# Reshaping a nanobody against a Paenibacillus phage ABA sandwich protein

The surface covered by this nanobody was a patch of strands and adjoining loops on a phage ABA sandwich domain-containing protein from Paenibacillus, with aromatic side chains set among polar and charged ones. None of these binders was made or tested, and every structure and binding effect is a computed prediction.

Target sequence: MRAKKMTDQYLTSKLADLMGFEYFEQKAPPHNFVIKREDGSSDWFIPCSEYNHVKESEDKALDVDQIGYLAHLTYATGHSYHEGLTYDTAEAMLRATPRQRAEAAYMTLKGAQS

Starting nanobody: QVQLVESGGGLVQPGGSLRLSCAASGFTFSGAQMSWVRQAPGEGFEWVSSILPDGEVYDGDSAKGRFTTSRDDAKNTLYLQMSNLQPEDTGVYYCATQEELGYSSPSFSWGQGTQVTVSS

Numbering runs sequentially along each chain and follows no antibody scheme. Residues belong to the binder unless marked as the target's.

At the start, framework residues V37, F45, W47 and W110 surrounded target F24. Q33 in CDR1 and Y58 in CDR2 met the target loop around P29, while Q98, P106 and F108 in CDR3 lay against target W44. Each design was built from, and compared with, the best one so far, called the reference.

## CDR3 and the surface around target W44

With Q33T+Q98F, recognition of the target was predicted to continue about unaltered. Q33 had hydrogen-bonded to the backbone of target P29, and Q98 had bonded to target Q26 while resting on target W44. The shorter T33 only grazed target Q26, and F98, whose ring cannot replace an amide's bonds, only grazed target W44. New packing of W110 on target S42 may have offset the losses. The starting design remained the reference.

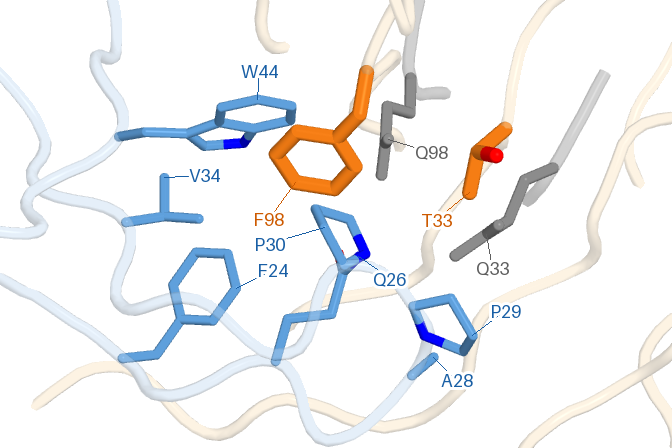
Q98F and Q33T are shown near target Q26, P29 and W44, with old side chains in gray, new ones in orange and target residues in blue. Dashes in these pictures mark polar contacts in a single prediction; the discussion ignores those that don't recur across predictions.

Swapping in D54N+P106A left the nanobody a stronger predicted binder, and it became the reference. Position 54 in CDR2 had no steady contact before or after. A106 kept proline's packing on target W44 and added a backbone hydrogen bond to target D43. Nearby, E100 settled on target W44, while S104 gained packing on target E50 and a backbone hydrogen bond to target H53. Replacing proline frees a backbone NH and relaxes the chain, which plausibly improved the fit of CDR3, although neither swap was tried alone.

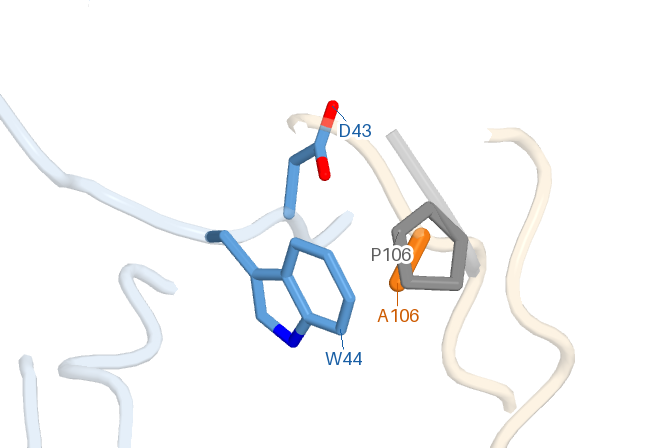
P106A is shown beside target D43 and W44.

According to the prediction, G102A+F108P bound far worse than the reference. F108 had spanned target V34, S42 and W44, whereas proline merely brushed target S41 and S42. Position 102 lost its faint contact with target W44. The nanobody shifted, Q33 lost its bond to target P29, and S104 let go of target E50 and H53. Removing a broad ring while stiffening the loop probably unseated CDR3.

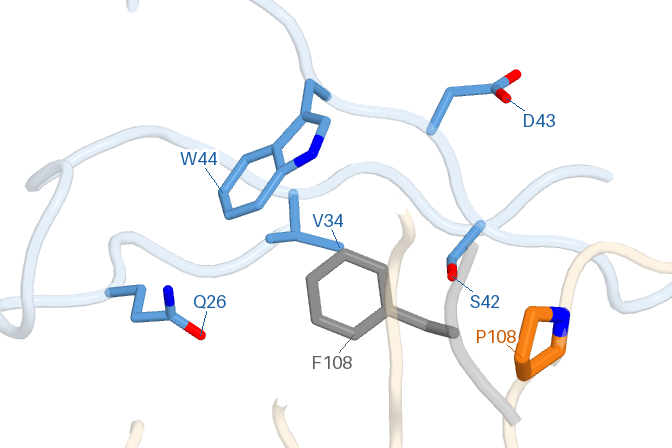
F108P is shown with target V34, S42, D43 and W44.

## CDR2 at target A28 and P29, with swaps in CDR3

The Y58A+F108L variant was built from the reference and was by far the weaker predicted binder. Y58 had covered target A28 and P29, and F108 had covered target V34, S42 and W44. No reliable bound arrangement emerged, so the new contacts were unknown. Losing aromatic rings at separate patches may have left too little surface to hold the complex together.

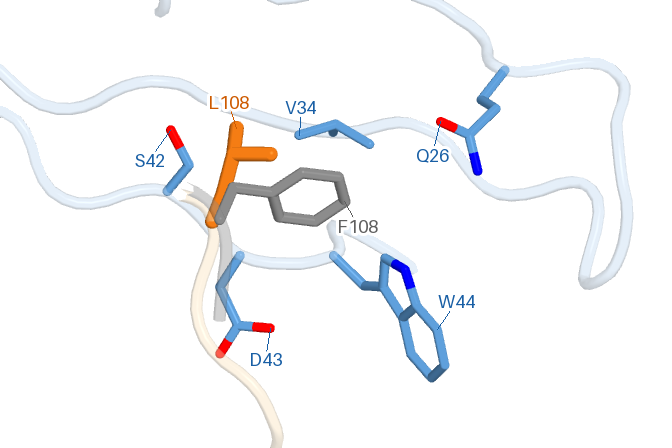
F108L, laid onto the earlier design's pose, is shown near target V34, S42 and W44.

When Y58H+S105G was made, predicted recognition deteriorated. Histidine still lay against target A28 and P29, while glycine kept a glancing contact with target W44 but none with target D43. Q98 gained packing on target W44, but E100 left that ring and S104 lost target E50 and H53. The flexibility of glycine may have loosened this stretch of CDR3.

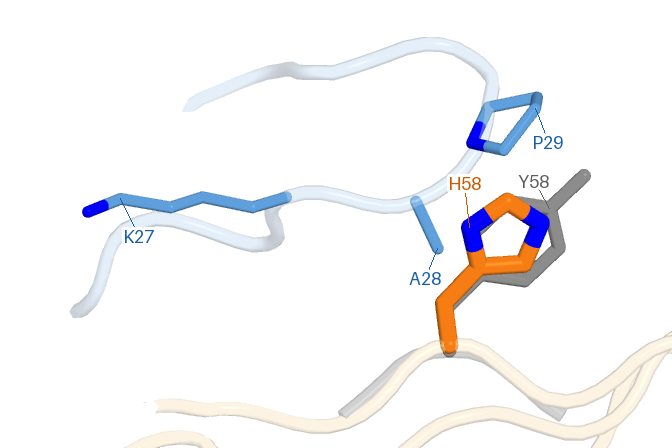
Y58H is shown beside target K27, A28 and P29.

Introducing Y58V+S104L gave a weaker binder in the model. Valine reached target A28 but no longer P29, consistent with its smaller surface. Leucine kept serine's packing on target E50 without the backbone bond to target H53. The A106 bond to target D43 also disappeared, and Q98 replaced E100 against target W44, suggesting that CDR3 sat less well.

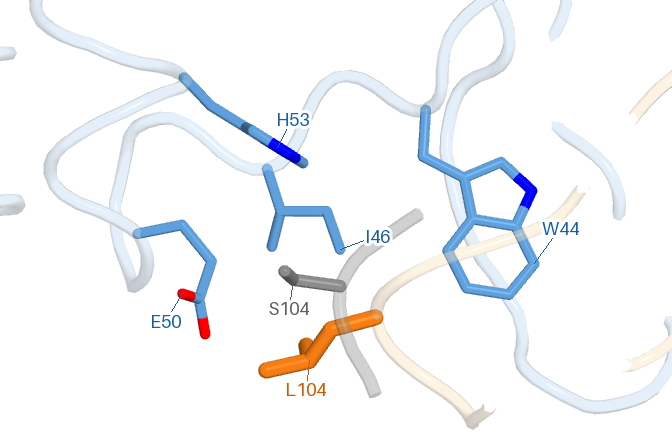
S104L is shown among target W44, I46, E50 and H53.

## Around target Q26 and W44

The prediction had S35V+E100Q binding better than the reference, and both swaps were carried forward. S35 in CDR1 had hydrogen-bonded to target Q26, which valine hardly reached, but Q33 and S50 now bonded to it instead. Q100 lay on target W44 as glutamate had, and Q98 gained a hydrogen bond to that tryptophan. The benefit may have come from these rearranged bonds, from removing a negative charge near an acidic part of the target, or from both.

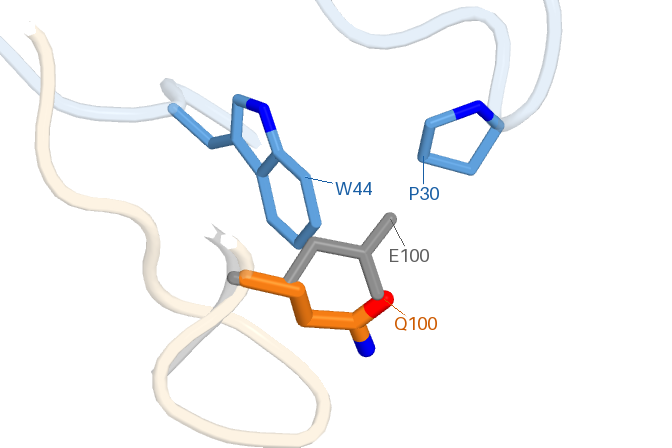
E100Q is shown with target P30 and W44.

Built from this new reference, S50W+S104Y was predicted to be much the weaker binder. S50 had bonded to target Q26, and S104 had met target E50 and H53. The variant could not be placed on the target with confidence. Large rings may not have fitted where the serines sat, but there were no dependable contacts to confirm this.

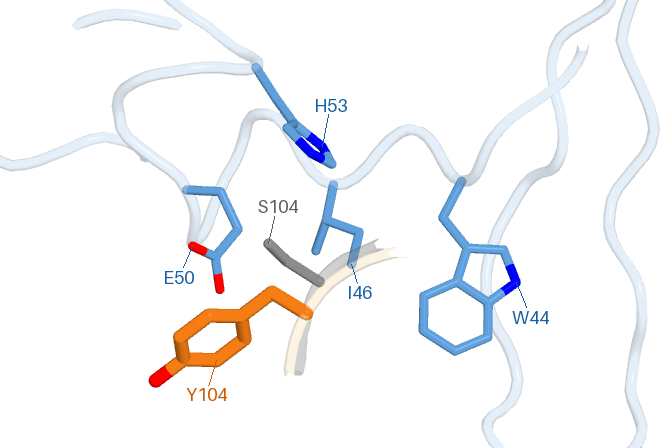
S104Y, laid onto the earlier design's pose, is shown near target I46, E50 and H53.

With Q100I+Y103E in place, modelled recognition stayed about the same, and the reference was kept. Isoleucine rested on target W44 as glutamine had, suggesting that this contact did not require an amide. Y103 had skimmed target W44 and E50, and glutamate likewise only skimmed target W44 and I46, so little contact was at stake there.

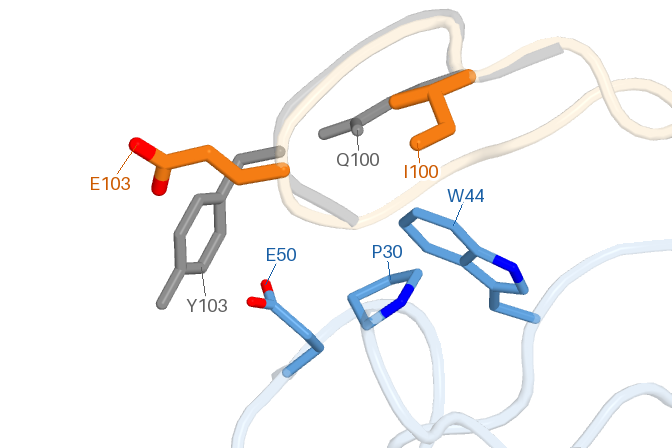
Q100I and Y103E are shown with target P30, W44 and E50.

Swapping in A106L+F108W left a far weaker predicted binder. Leucine stayed on target W44 but lost the backbone bond to target D43. Tryptophan kept target V34, S42 and W44, trading target D43 for F24. Although F45 gained target Y23, Q98 lost its bond to target Q26, Q100 left target W44 and S104 left target E50. The added bulk seems to have been accommodated at the expense of neighbouring contacts.

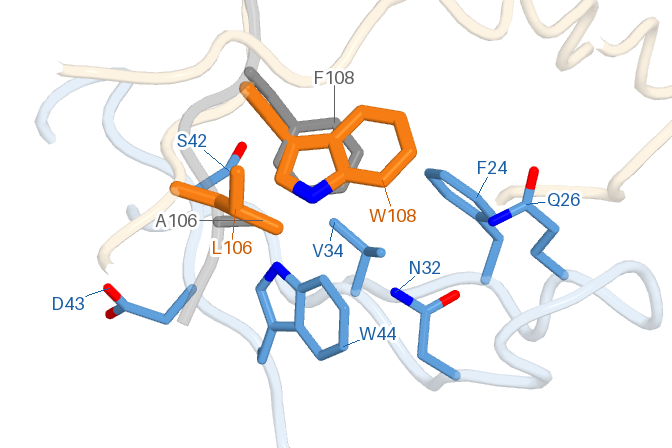
F108W and A106L are shown against target F24, V34, S42, D43 and W44.

By the prediction, Q33K+Y103L bound far worse than the reference. Lysine preserved glutamine's hydrogen bonds to target Q26 and the backbone of target P29. Leucine still brushed target W44 and gave up only a marginal touch on target E50. These contacts did not explain so large a drop, though partly burying a lysine's charge could carry a cost.

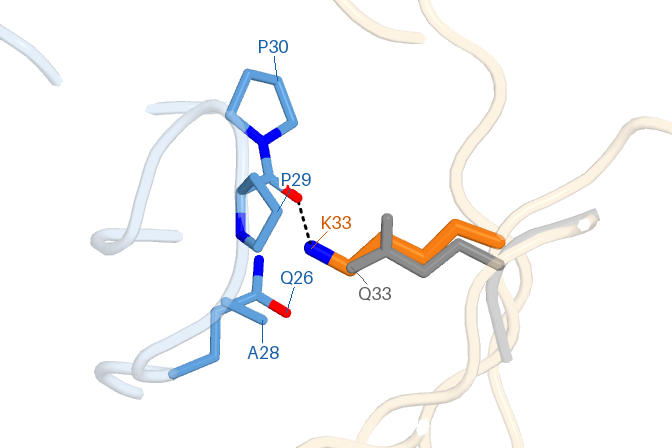
Q33K is shown near target Q26, A28, P29 and P30.

## From the target's P29 loop across to E50

The Y58N+S104N variant, made from the reference, was computed to be the weaker binder by a wide margin. N58 retained target A28 but not P29. N104 stayed against target E50 and hydrogen-bonded to it, giving up the backbone bond to target H53. F45, W47 and F108 picked up packing, but Q33 lost its bond to target P29 and Q98 its bonds to target Q26 and W44. The new contacts apparently could not replace that polar network.

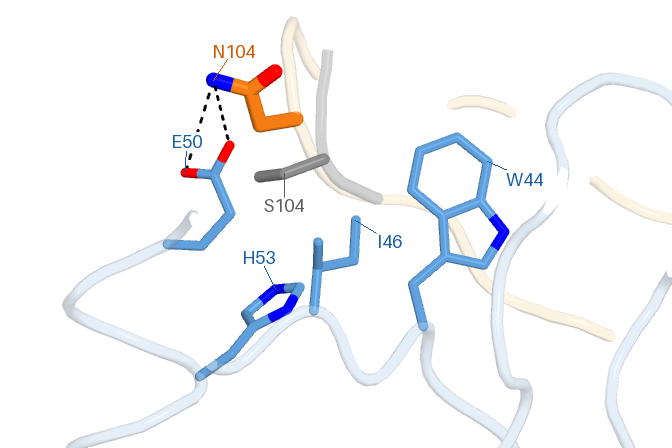
S104N is shown with target W44, I46, E50 and H53.

Once V35H+F108K was made, predicted recognition deteriorated sharply. V35 had lain just within reach of target Q26, and F108 had spread over target V34, S42, D43 and W44. The variant had no trustworthy binding pose. A flexible, charged lysine was probably a poor substitute for the flat ring, and histidine may have crowded the bonds around target Q26.

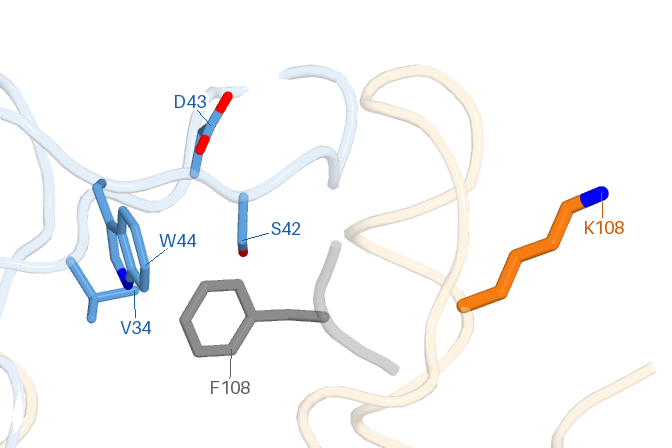
F108K is shown with target V34, S42, D43 and W44.

Putting in S50T+S105K made the nanobody a much weaker binder in the model. Threonine kept the bond to target Q26 and added packing on target A28, while lysine turned serine's hydrogen bond with target D43 into a salt bridge. However, A106 lost its backbone bond to target D43, F108 traded that residue for target F24, and Q98 lost its bond to target W44. The salt bridge may have been worth less than the close fit that was lost.

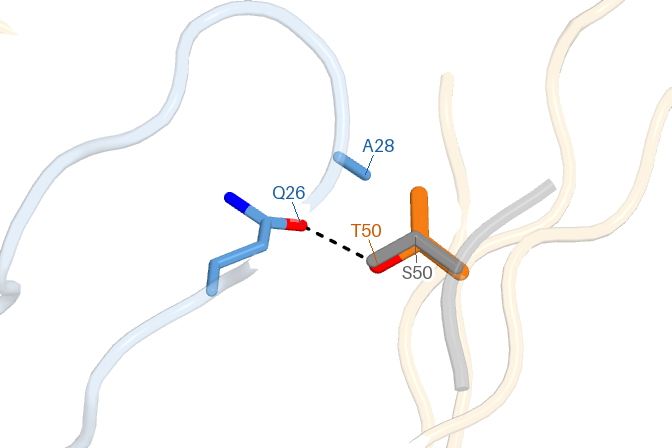
S50T is shown beside target Q26 and A28.

According to the prediction, Y58H+G102D bound far worse than the reference. Histidine again preserved contact with target A28 and P29, while aspartate lost glycine's light touch on target W44. Y103 settled on target W44 and I46, and W47 on target A28, but Q98 lost its bonds to target Q26 and W44, and Q100 its packing on the latter. A negative charge near an acidic surface may have rearranged CDR3.

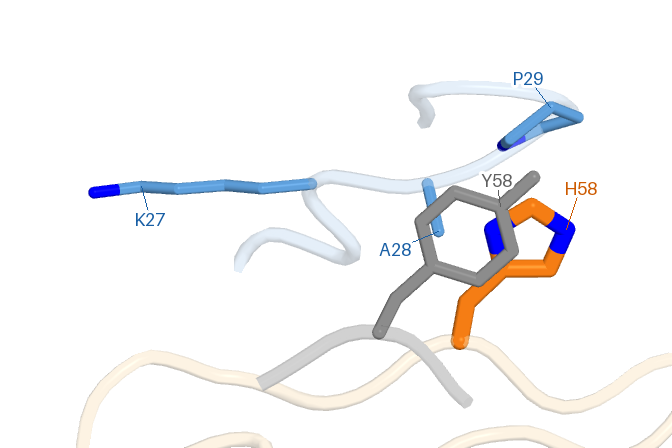
Y58H is shown with target K27, A28 and P29.

Derived from the same reference, Y58G+S104P was by far the poorer predicted binder. No convincing complex was found. Glycine removed the side chain that had covered target A28 and P29, and proline constrained a backbone that had bonded to target H53. Either change could have undermined the fit.

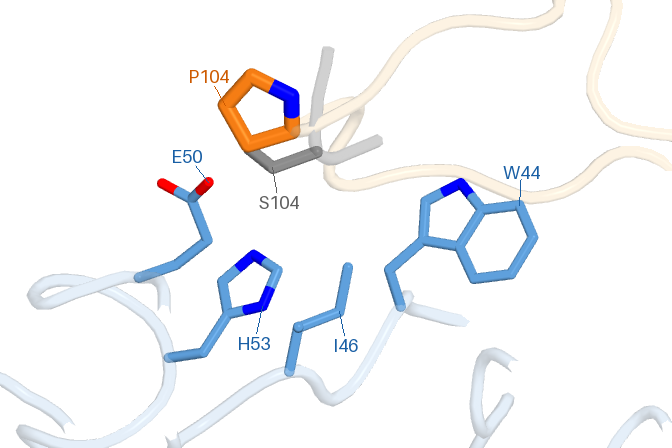
S104P is shown near target W44, I46, E50 and H53.

## The centre and rim of the interface

With Q100N+F108L, recognition was predicted to fall steeply. Asparagine, a carbon shorter than glutamine, made no steady contact with target W44. Leucine held only target V34, letting go of target S42, D43 and W44. The bonds from Q98 to target W44 and from A106 to target D43 went too, suggesting that this patch needed reach and shape as well as similar chemistry.

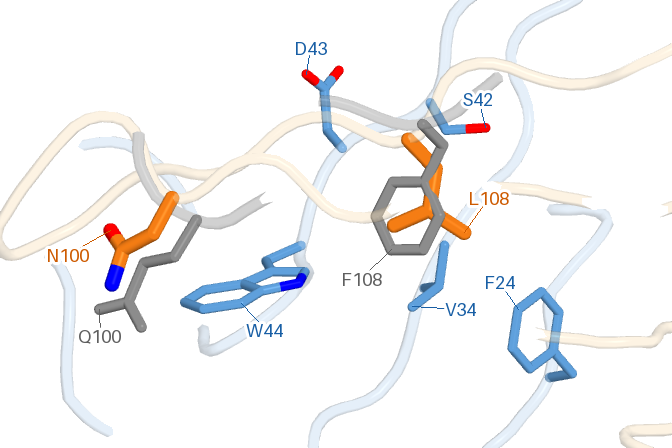
F108L and Q100N are shown with target V34, S42, D43 and W44.

Swapping in G102S+Y103K left a stronger predicted binder, which became the reference. Serine only brushed target W44, as glycine had. Lysine lightly touched target W44 and I46, where tyrosine had grazed target W44 and E50. These contacts did not account for the gain. Longer-range attraction to the target's acidic D43 and E50, or a less floppy loop, might have contributed.

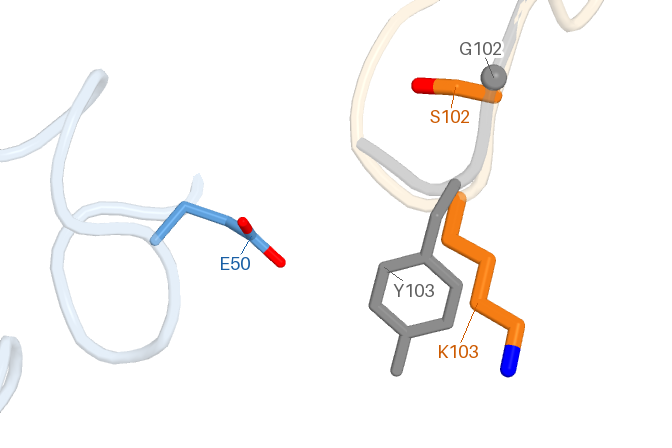
Y103K and G102S are shown near target E50.

The prediction had Y58V+S105N binding worse than this reference, so neither swap was kept. Valine again reached target A28 without P29. Asparagine lost serine's hydrogen bond to target D43 and only grazed target W44, while S50 lost its bond to target Q26. Both CDR2 and CDR3 thus appeared to hold less firmly.

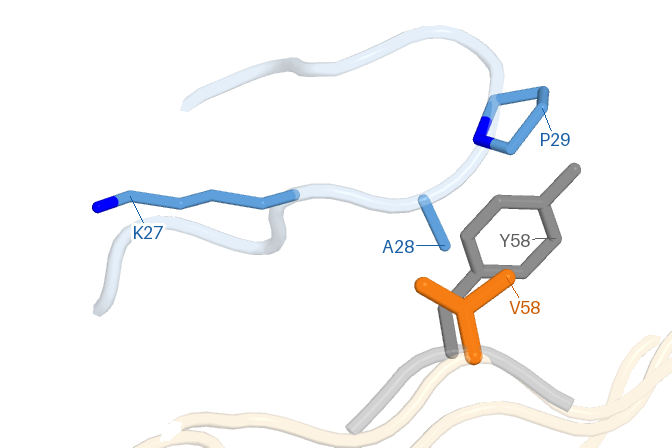
Y58V is shown beside target K27, A28 and P29.

## The whole interface

The best design carried S35V+D54N+E100Q+G102S+Y103K+P106A and was predicted to bind far better than the starting nanobody, with a confidently modelled interface.

Final nanobody: QVQLVESGGGLVQPGGSLRLSCAASGFTFSGAQMVWVRQAPGEGFEWVSSILPNGEVYDGDSAKGRFTTSRDDAKNTLYLQMSNLQPEDTGVYYCATQEQLSKSSASFSWGQGTQVTVSS

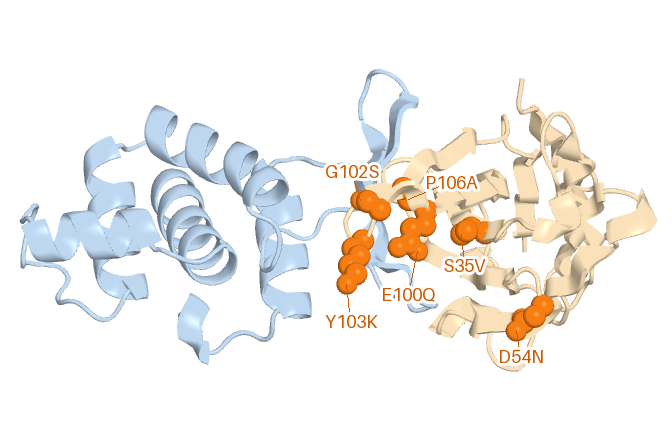
The final complex is shown with the target in pale blue, the binder in pale orange and the side chains that differ from the start as orange spheres.

Because the swaps came in pairs, preferences at single positions remain inferences. The predictions favored phenylalanine at 108, spread over target V34, S42, D43 and W44, and tyrosine at 58, against target A28 and P29. Every design that replaced either fared worse. The nonpolar framework residues V37, F45, W47 and W110 enclosed target F24, though they were never varied.

Around target Q26, the predictions favored neutral hydrogen-bonding side chains: Q33, S50 and Q98, with valine nearby at 35. In CDR3 they favored a side chain at 100 able to reach target W44, such as glutamine or isoleucine, and small residues at 104 to 106, where S104 met target E50 and H53 while S105 and A106 bonded to target D43. Serine at 102 with lysine at 103 suited the rim.

The predictions argued against extra bulk at 50, 104 and 106, proline at 104, 106 or 108, and lysine at 33, 105 or 108. They also disfavored designs that gained a contact while breaking the backbone bonds to target D43 or H53.